Q: Which surface does the antibody Fv cover on this target, a tetratricopeptide repeat protein from Actinomycetes?

Target: MQTWGIILATIQQALAGRNDSARAALEACWADTAPDDAAMRCVIAHYLADQQDSLEAEIAWDEQALEAFPSIPDDGLAVIGVPSAARFEPSLRLNLGDGYLRAGRIADARTQVDLARAVARELPPDGYGAMIRGGIERLGERISAS

Starting design: VH: QVQLVQSGAEVKKPGSSVKVSCKASGGTFRRVIDSWVRQAPGQGLEWMGSIIASYDVANYAQKFQGRVTITADESTSTAYMELSSLRSEDTAVYYCARGFRYSFFHWGQGTLVTVSS VL: DIQMTQSPSSVSASVGDRVTITCRASQGIGILLNWYQQKPGKAPKLLIYAASLLQSGVPSRFSGSGSGTDFTLTISSLQPEDFATYYCQQYADHITFGQGTKVEIK

Backbone model:
Amino acid sequence: MQTWGIILATIQQALAGRNDSARAALEACWADTAPDDAAMRCVIAHYLADQQDSLEAEIAWDEQALEAFPSIPDDGLAVIGVPSAARFEPSLRLNLGDGYLRAGRIADARTQVDLARAVARELPPDGYGAMIRGGIERLGERISAS
Amino acid sequence: QVQLVQSGAEVKKPGSSVKVSCKASGGTFRRVIDSWVRQAPGQGLEWMGSIIASYDVANYAQKFQGRVTITADESTSTAYMELSSLRSEDTAVYYCARGFRYSFFHWGQGTLVTVSS
Amino acid sequence: DIQMTQSPSSVSASVGDRVTITCRASQGIGILLNWYQQKPGKAPKLLIYAASLLQSGVPSRFSGSGSGTDFTLTISSLQPEDFATYYCQQYADHITFGQGTKVEIK
């Protein structure tokens, strides 16, 4: 049975930059979730994508995170300090769009930028919201320059 | 556990600039939030700004807007903080910190910057 | 700017005592509050995030509570290694730290 304590400790290890060990530990976390553990699966997939050696695998994990996201209750991420689950969606789309662009999938990248812009409108104007909006606009600029 | 490793102590004259580096050993440096926090002697902690390297977007505390530039180099897993127009009040230990959504799990060892004539 | 005010500024207590540190935000921040411990000459260490979630490896004698504007860090039975300065930190709007609370062991 998976717990948030174990998931967050594993993410902290991944943030220390130990890719092979961190990837295996996050994969173990994923395997210990049930399909209806949408919040846990979304978060694990989001960080597991950043541990991949291949762009194809990175994109696949970012797609898994977005697949799980709609099933997260509005307060389902409060336990990890995200007060409304909807605030997580812009970064998920930004990460996937970046992956698509690096893979040369320009139309797919543009779709994610457009979707990210739509959901980012509801972010507060605070520091986190500003960073995400800035990231979305910079990704849009990169797409236009490619 | 690997820690963030910062560049060494510096002594600077007023009006000059300082650039402190923070290297994460062992891994790719993409979707994390890297932050800079300083602490003047005998004082508390003060956030200066943060960056997400993969987005190439930084956010700065109002106090430092216009004087601080935070950058990152993904190829070397290194973040940088540059503070310009130094004053004696800028004498502090400068920390880099990394964490999950501004919850800083990892801290560098600190870099003492002394500003004196 | 959201200002964070800690009380008390310092406390002197004996091993085994219950120590309570409070932190007040100048406006509502929900649960977006962290607690750090800092020992002299060392970088801060995260103890509690999201007001009440215990960081991995932190002893269970540490706990956090509160939401909105009023938050509390509690050490249920003070140990010699808990001599340190404690800071709260909000992340609802940018980042600000409280001024710190120094805990001294008699």
């Amino acid at each position: 049975m998976q717990t948030w304590g174990i998931i967050l400790a594993t993410i902290q290890q991944a943030l220390a930059g130990r890719n092979d060990s961190a990837r295996a530990a996050l994969e173990a976390c994923w395997a210990d979730t049930a399909p209806d553990d949408a919040a846990m699966r979304c978060v694990i997939a989001h960080y597991l994508a950043d541990q991949q050696d291949s762009l194809e695998a990175e994109i696949a994990w970012d797609e898994q995170a977005l697949e799980a996201f709609p099933s997260i209750p509005d307060d389902g991420l409060a336990v990890i300090g995200v007060p409304s689950a909807a605030r997580f969606e812009p970064s998920l789309r930004l990460n996937l769009g970046d992956g698509y662009l690096r893979a040369g999938r320009i139309a797919d990248a543009r779709t994610q930028v457009d979707l990210a812009r739509a959901v980012a409108r509801e972010l507060p104007p605070d520091g986190y919201g500003a960073m995400i909006r800035g990231g979305i606009e910079r990704l849009g600029e990169r797409i236009s320059a490619s | 556990q690997v820690q963030l490793v910062q560049s060494g102590a510096e002594v600077k004259k007023p009006g000059s600039s300082v650039k402190v580096s923070c290297k994460a050993s062992g891994g790719t440096f993409r979707r994390v939030i890297d932050s800079w926090v300083r602490q003047a002697p005998g004082q508390g902690l003060e956030w200066m700004g943060s960056i997400i390297a993969s987005y190439d977007v930084a956010n700065y505390a109002q106090k430092f807007q216009g004087r601080v530039t935070i950058t990152a180099d993904e190829s070397t897993s290194t973040a940088y903080m540059e503070l310009s127009s130094l004053r004696s009040e800028d004498t502090a230990v400068y920390y880099c910190a990394r964490g999950f959504r501004y919850s800083f799990f990892h801290w560098g060892q600190g870099t003492l910057v002394t500003v004196s004539s | 700017d959201i200002q964070m005010t800690q009380s008390p500024s310092s406390v002197s207590a004996s091993v085994g005592d219950r120590v309570t540190i409070t932190c007040r935000a100048s406006q509502g921040i929900g649960i977006l509050l962290n607690w750090y411990q800092q020992k002299p000459g060392k970088a801060p260490k995260l103890l509690i995030y999201a007001a009440s979630l215990l960081q991995s490896g932190v002893p269970s004698r540490f706990s956090g509570s509160g939401s909105g504007t009023d938050f509390t860090l509690t050490i249920s039975s003070l140990q010699p290694e808990d001599f340190a300065t404690y800071y709260c930190q909000q992340y609802a709007d940018h980042i600000t730290f409280g001024q710190g609370t120094k805990v001294e062991i008699k």

A: It spans several helices and their neighboring loops. Nonpolar patches lie around target L8 and L15, the loop from A78 to P83, and Y128 and M131, while D50, E58, D62 and D98 form an acidic area. Numbering is sequential along each chain. All structures and outcomes here are computed by a structure prediction model rather than measured.

Q: The first round makes VH R30D, Y55R, G99R and F100Y. What happens?

A: VH R30 forms a salt bridge with target D98, Y55 lies against L94, I132 and G135 and hydrogen-bonds to N95, G99 grazes L15, and F100 rests on Y47 and I80. The variant is a far poorer predicted binder and has no reliable pose. Placing an aspartate near target D98 may contribute.

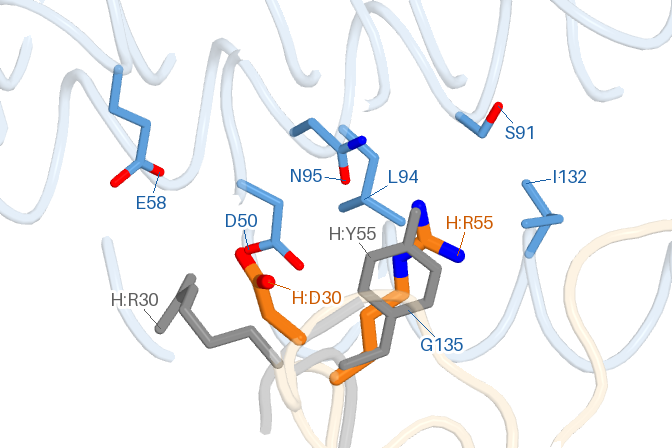
VH Y55R and R30D, overlaid on the starting pose near target D50, E58, L94 and N95, with old side chains gray, new ones orange and target residues blue. These views use one predicted model apiece and draw its polar contacts as dashes; the text counts only contacts that most of the models share.

Q: What about VH G26S, I51G and Y55M with VL L32Q?

A: Besides the Y55 contacts, VH G26 skims target G17, I51 skims M131, and VL L32 sits on P83. The modelled interaction is essentially unchanged, so the start remains the running best. VH M55 keeps the packing without the hydrogen bond to target N95, suggesting that bond is dispensable, though a new one from VL Y91 to the target G81 backbone may compensate.

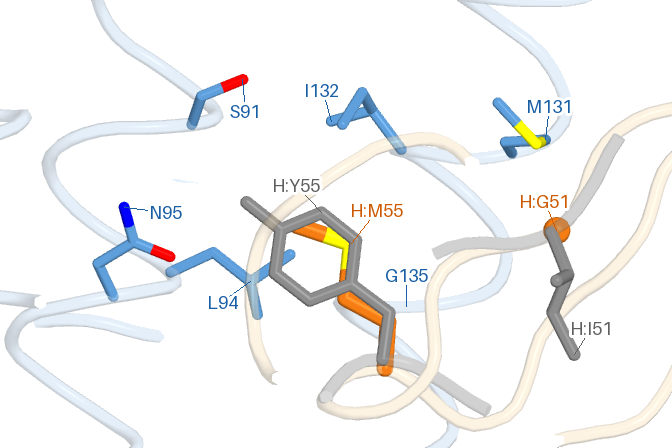
VH Y55M and I51G beside target L94, N95, M131 and I132.

Q: And VH R98Q with F100L?

A: VH R98 leans on target L15 and hydrogen-bonds to its backbone, while F100 covers Y47 and I80. This pair is disfavored by the calculation. VH Q98 hardly reaches target L15, and L100 retains Y47 but loses I80, so both shorter side chains probably give up useful contact.

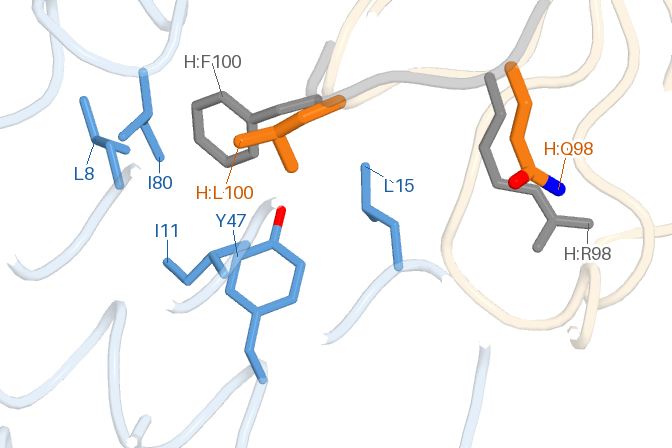
VH F100L and R98Q with target L15, Y47 and I80.

Q: How do VH G26W and S50T fare with VL I31M and Y49R?

A: VH G26, VH S50 and VL I31 only brush target G17, M131 and A78 respectively, and VL Y49 packs against L8. The modelled interaction gets weaker. VH W26 reaches target N19 and T50 meets M131, but VL M31 has no stable contact. VL R49 trades target L8 for a hydrogen bond to the I80 backbone, and that lost nonpolar packing may outweigh the additions.

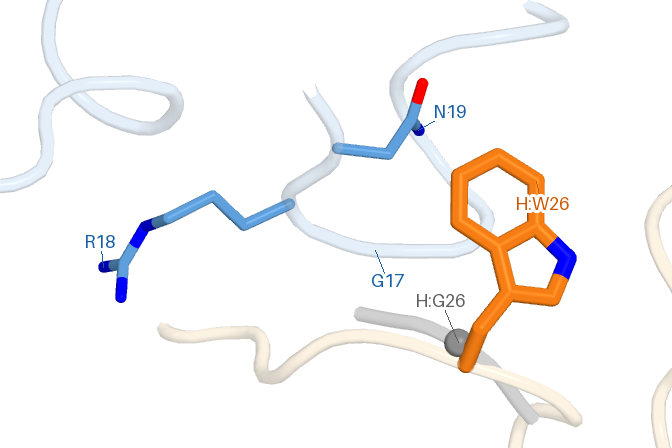
VH G26W next to target G17, R18 and N19.

Q: Next come VH R31E, S50R, N59A and R101E. What do they replace?

A: VH R31 forms salt bridges with target E58 and D62, S50 and N59 border M131, and R101 lies on F88 and Y128, hydrogen-bonding to the latter. The set is computed to be strongly unfavorable. VH E31 touches only target H46, R50 presses on M131, A59 loses steady contact, and E101 shifts to V82. Reversing a charge that faces acidic residues is a likely cost, even though VH R30 picks up target D62.

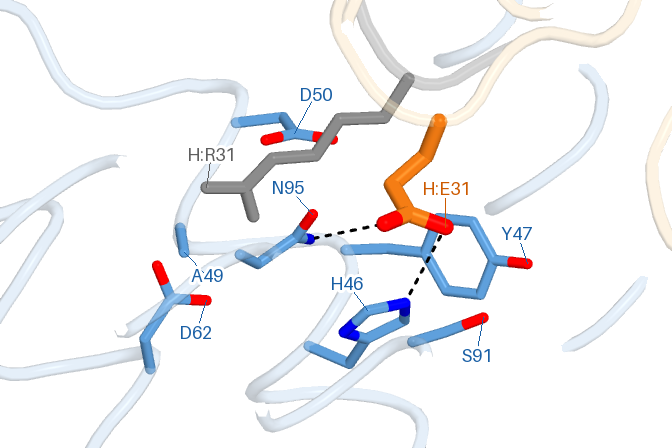
VH R31E among target H46, D50, D62 and N95.

Q: What follows from VH R30Y, V32L and S50F with VL D93A?

A: VH R30 pairs with target D98, V32 rests on L15, and S50 is just in reach of M131, as VL D93 is of D126 and G127. The calculation heavily disfavors the variant and cannot place it with confidence. Losing the salt bridge or crowding the interface with larger side chains could be responsible.

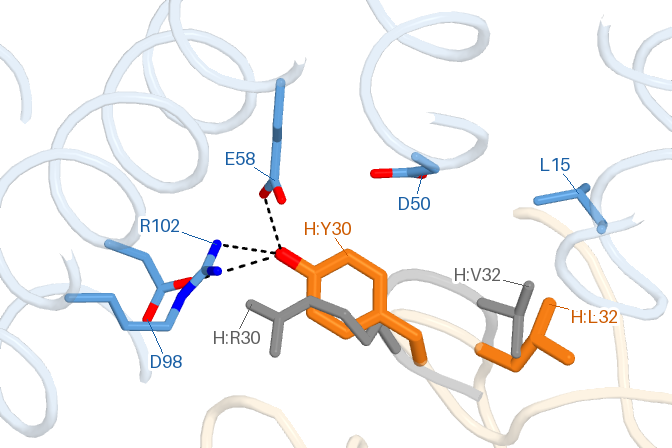
VH R30Y and V32L near target L15, D50, D98 and R102.

Q: What does VH R101I do together with VL A50P?

A: VH R101 contacts target F88 and Y128, and VL A50 scarcely meets G81. The result is a much better predicted binder and becomes the running best. VH I101 packs against target V82 and Y128, VL P50 against A78, and VH F100 now reaches L8. Nonpolar side chains plausibly suit this greasy area better than a charge does, although neither mutation is tested alone.

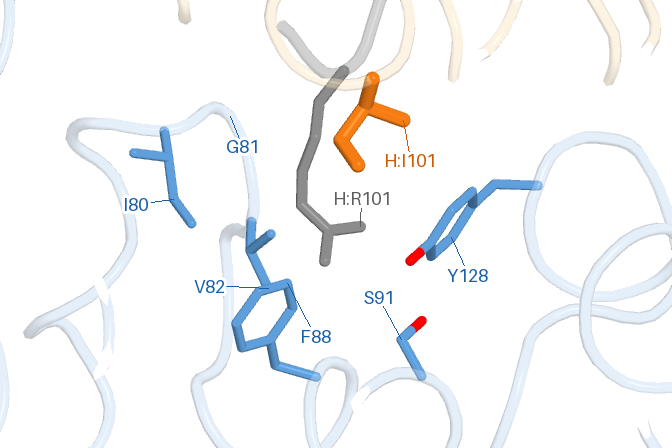
VH R101I beside target V82, F88 and Y128.

Q: On that new design, what about VH R31E, I51P, Y55F and R98Y?

A: VH R31 bridges to target E58 and D62, I51 grazes M131, and Y55 and R98 hydrogen-bond to N95 and the L15 backbone respectively. The modelled interaction gets far weaker, with no dependable pose. Charge repulsion may again matter, and proline could distort the strand leading into CDR-H2.

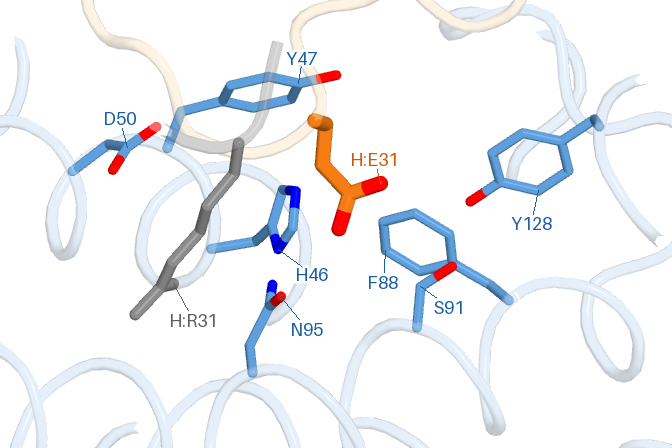
VH R31E, overlaid on the running best's pose near target H46, Y47, D50 and N95.

Q: And VH F29V, F100M and H106K with VL L32I?

A: VH F29 lies on target L15 and G17, and F100 on L8, I11, Q12, L15, Y47 and I80. VH H106 touches target L15 and A16 and hydrogen-bonds to the Q12 backbone, while VL L32 meets P83. The combination is computed to be favorable and is carried forward as the running best.

VH V29 keeps the same partners, M100 settles on target L8, I11 and L15, and K106 makes no lasting contact. VL I32 moves to target A78 and G81. Flexible methionine may fit the helix well, but with several contacts lost, the gain has no clear explanation.

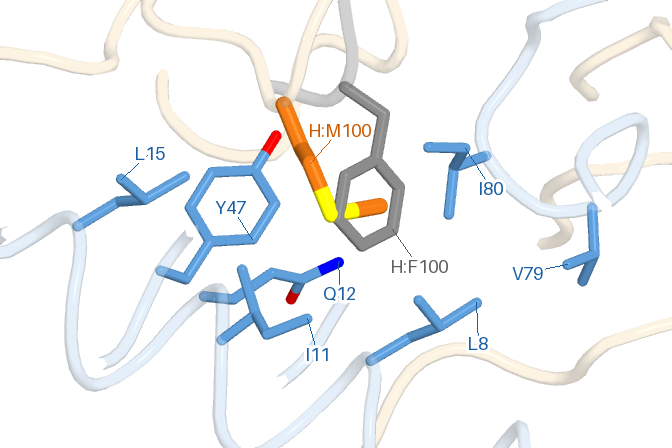
VH F100M against target L8, I11, L15 and Y47.

Q: How about VH I33M, I51H and M100Y with VL Y49T?

A: VH I33 covers target Y128 and M131, I51 skims M131, M100 sits on the first helix, and VL Y49 packs on L8. This is a much poorer predicted binder. VH M33 loses target Y128, H51 remains marginal, and VL T49 leaves L8. VH Y100 adds hydrogen bonds to target L8, Q12 and Y47, which apparently do not make up for packing lost elsewhere.

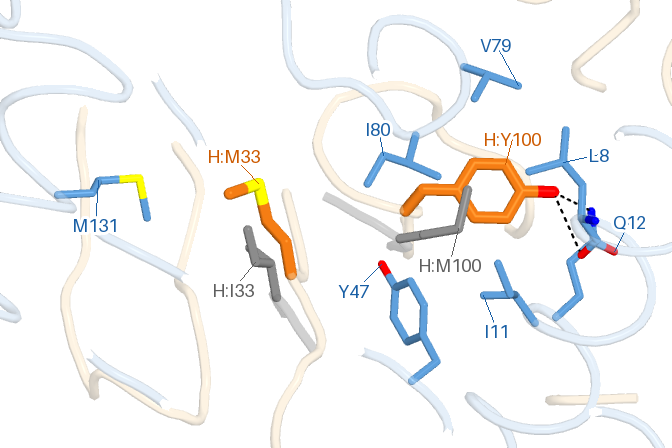
VH M100Y and I33M with target L8, Q12, Y47 and M131.

Q: What comes of VH V29F, R31E, I33L and M100E?

A: VH V29 touches target L15 and G17, R31 holds its salt bridges, I33 spans Y128 and M131, and M100 covers L8, I11 and L15. The calculation strongly disfavors the set. VH F29 adds target D50, but L33 keeps only M131 and E100 only L15. VH E31 hydrogen-bonds to target H46 and S91 in place of the salt bridges. Both glutamates seem mismatched, one facing acids and the other a nonpolar patch.

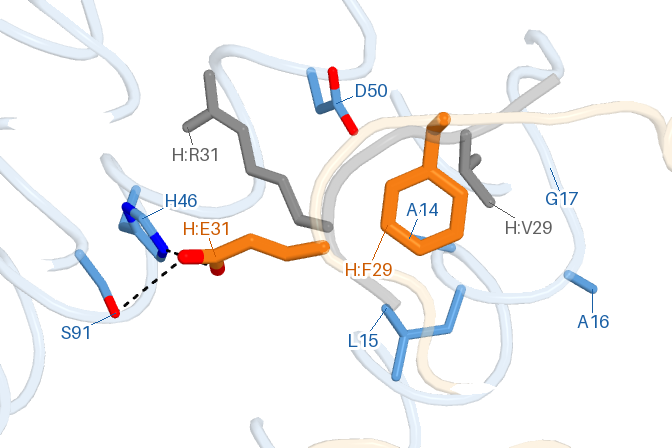
VH R31E and V29F near target L15, G17, H46, D50 and S91.

Q: What if VH Y102M joins VL P50L, A92G and H94Y?

A: VH Y102 packs on target Y128 and M131 and hydrogen-bonds to the Y128 backbone. VL P50 meets target V79, A92 brushes P83, and H94 rests on D126. Predicted binding stays about level, and the running best stands. VH M102 only skims target M131, while VL L50 moves to I80, G92 toward D126 and Y94 to G127. A new salt bridge from VH R31 to target D50 may offset the losses.

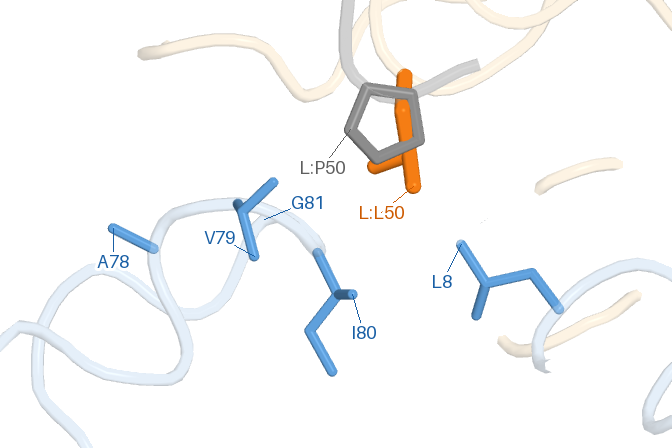
VL P50L beside target A78, V79, I80 and G81.

Q: And VH V57T with M100V?

A: VH V57 lies on target M131 and G134, and M100 on L8, I11 and L15. The calculation is roughly indifferent, so neither is kept. VH T57 adds hydrogen bonds to the target backbone at M131 and G135, whereas V100 touches only I11. A gain and a loss may cancel, or both positions may tolerate these swaps.

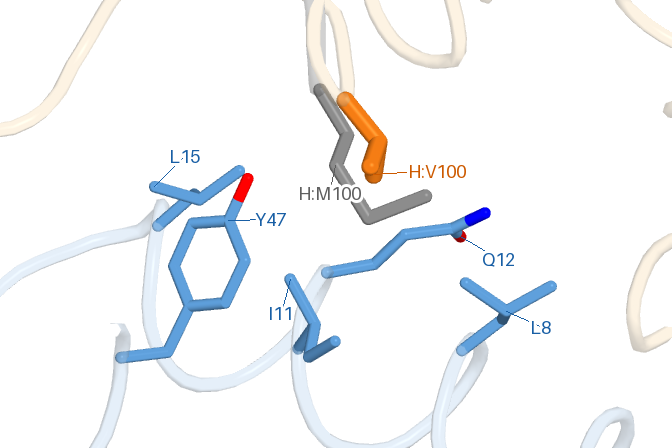
VH M100V facing target L8, I11 and L15.

Q: What happens with VH R30Y, I52L and F105Q plus VL Y49I?

A: VH R30 pairs with target D98, I52 packs on M131, F105 on Q12 and L15, and VL Y49 on L8. The modelled interaction weakens. VH L52 and Q105 keep their partners, but Y30 lacks the salt bridge and VL I49 leaves target L8, barely reaching V79. Those losses are the likelier causes.

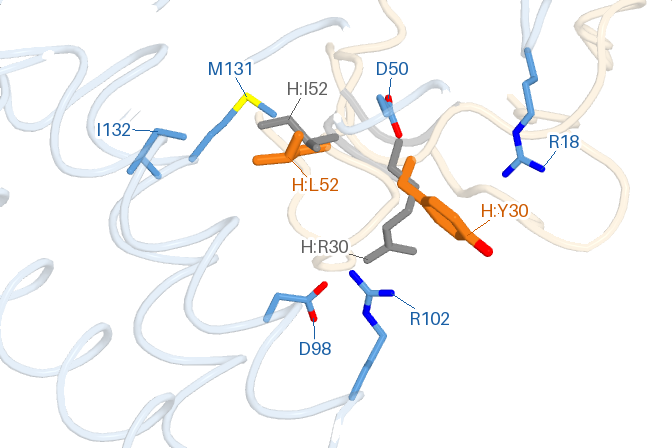
VH R30Y and I52L with target D50, D98, R102 and M131.

Q: Which design is best overall?

A: It is the one from round nine, a far better predicted binder than the start, with a confidently modelled interface. It carries VH F29V, F100M, R101I and H106K, and VL L32I and A50P.

Final design: VH: QVQLVQSGAEVKKPGSSVKVSCKASGGTVRRVIDSWVRQAPGQGLEWMGSIIASYDVANYAQKFQGRVTITADESTSTAYMELSSLRSEDTAVYYCARGMIYSFFKWGQGTLVTVSS VL: DIQMTQSPSSVSASVGDRVTITCRASQGIGIILNWYQQKPGKAPKLLIYPASLLQSGVPSRFSGSGSGTDFTLTISSLQPEDFATYYCQQYADHITFGQGTKVEIK

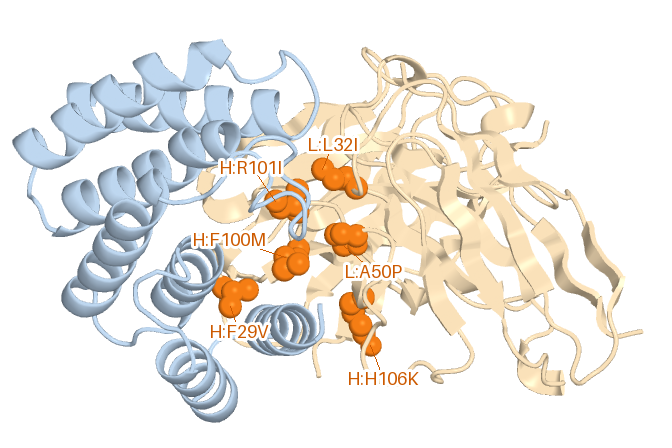
The final complex, with the target pale blue, the binder pale orange and side chains that differ from the start as orange spheres.

Q: What does this target want from a binder?

A: The predictions favor arginines at VH 30 and 31, facing target D98, E58 and D62, and at VH 98, reaching the L15 backbone. Elsewhere they mostly favor nonpolar packing: VH M100 and F105 and VL Y49 along the first helix, VH I33, I52 and I101 around target Y128 and M131, and VL I32 and P50 on the loop at A78. VH 55, 57 and 102 appear more tolerant.

They disfavor variants with acids at VH 30, 31, 100 or 101, tyrosine at VH 30 or 100, or a replacement for VL Y49, and extra hydrogen bonds do not guarantee a predicted gain. Because mutations always come in groups, each preference for a single position is an inference.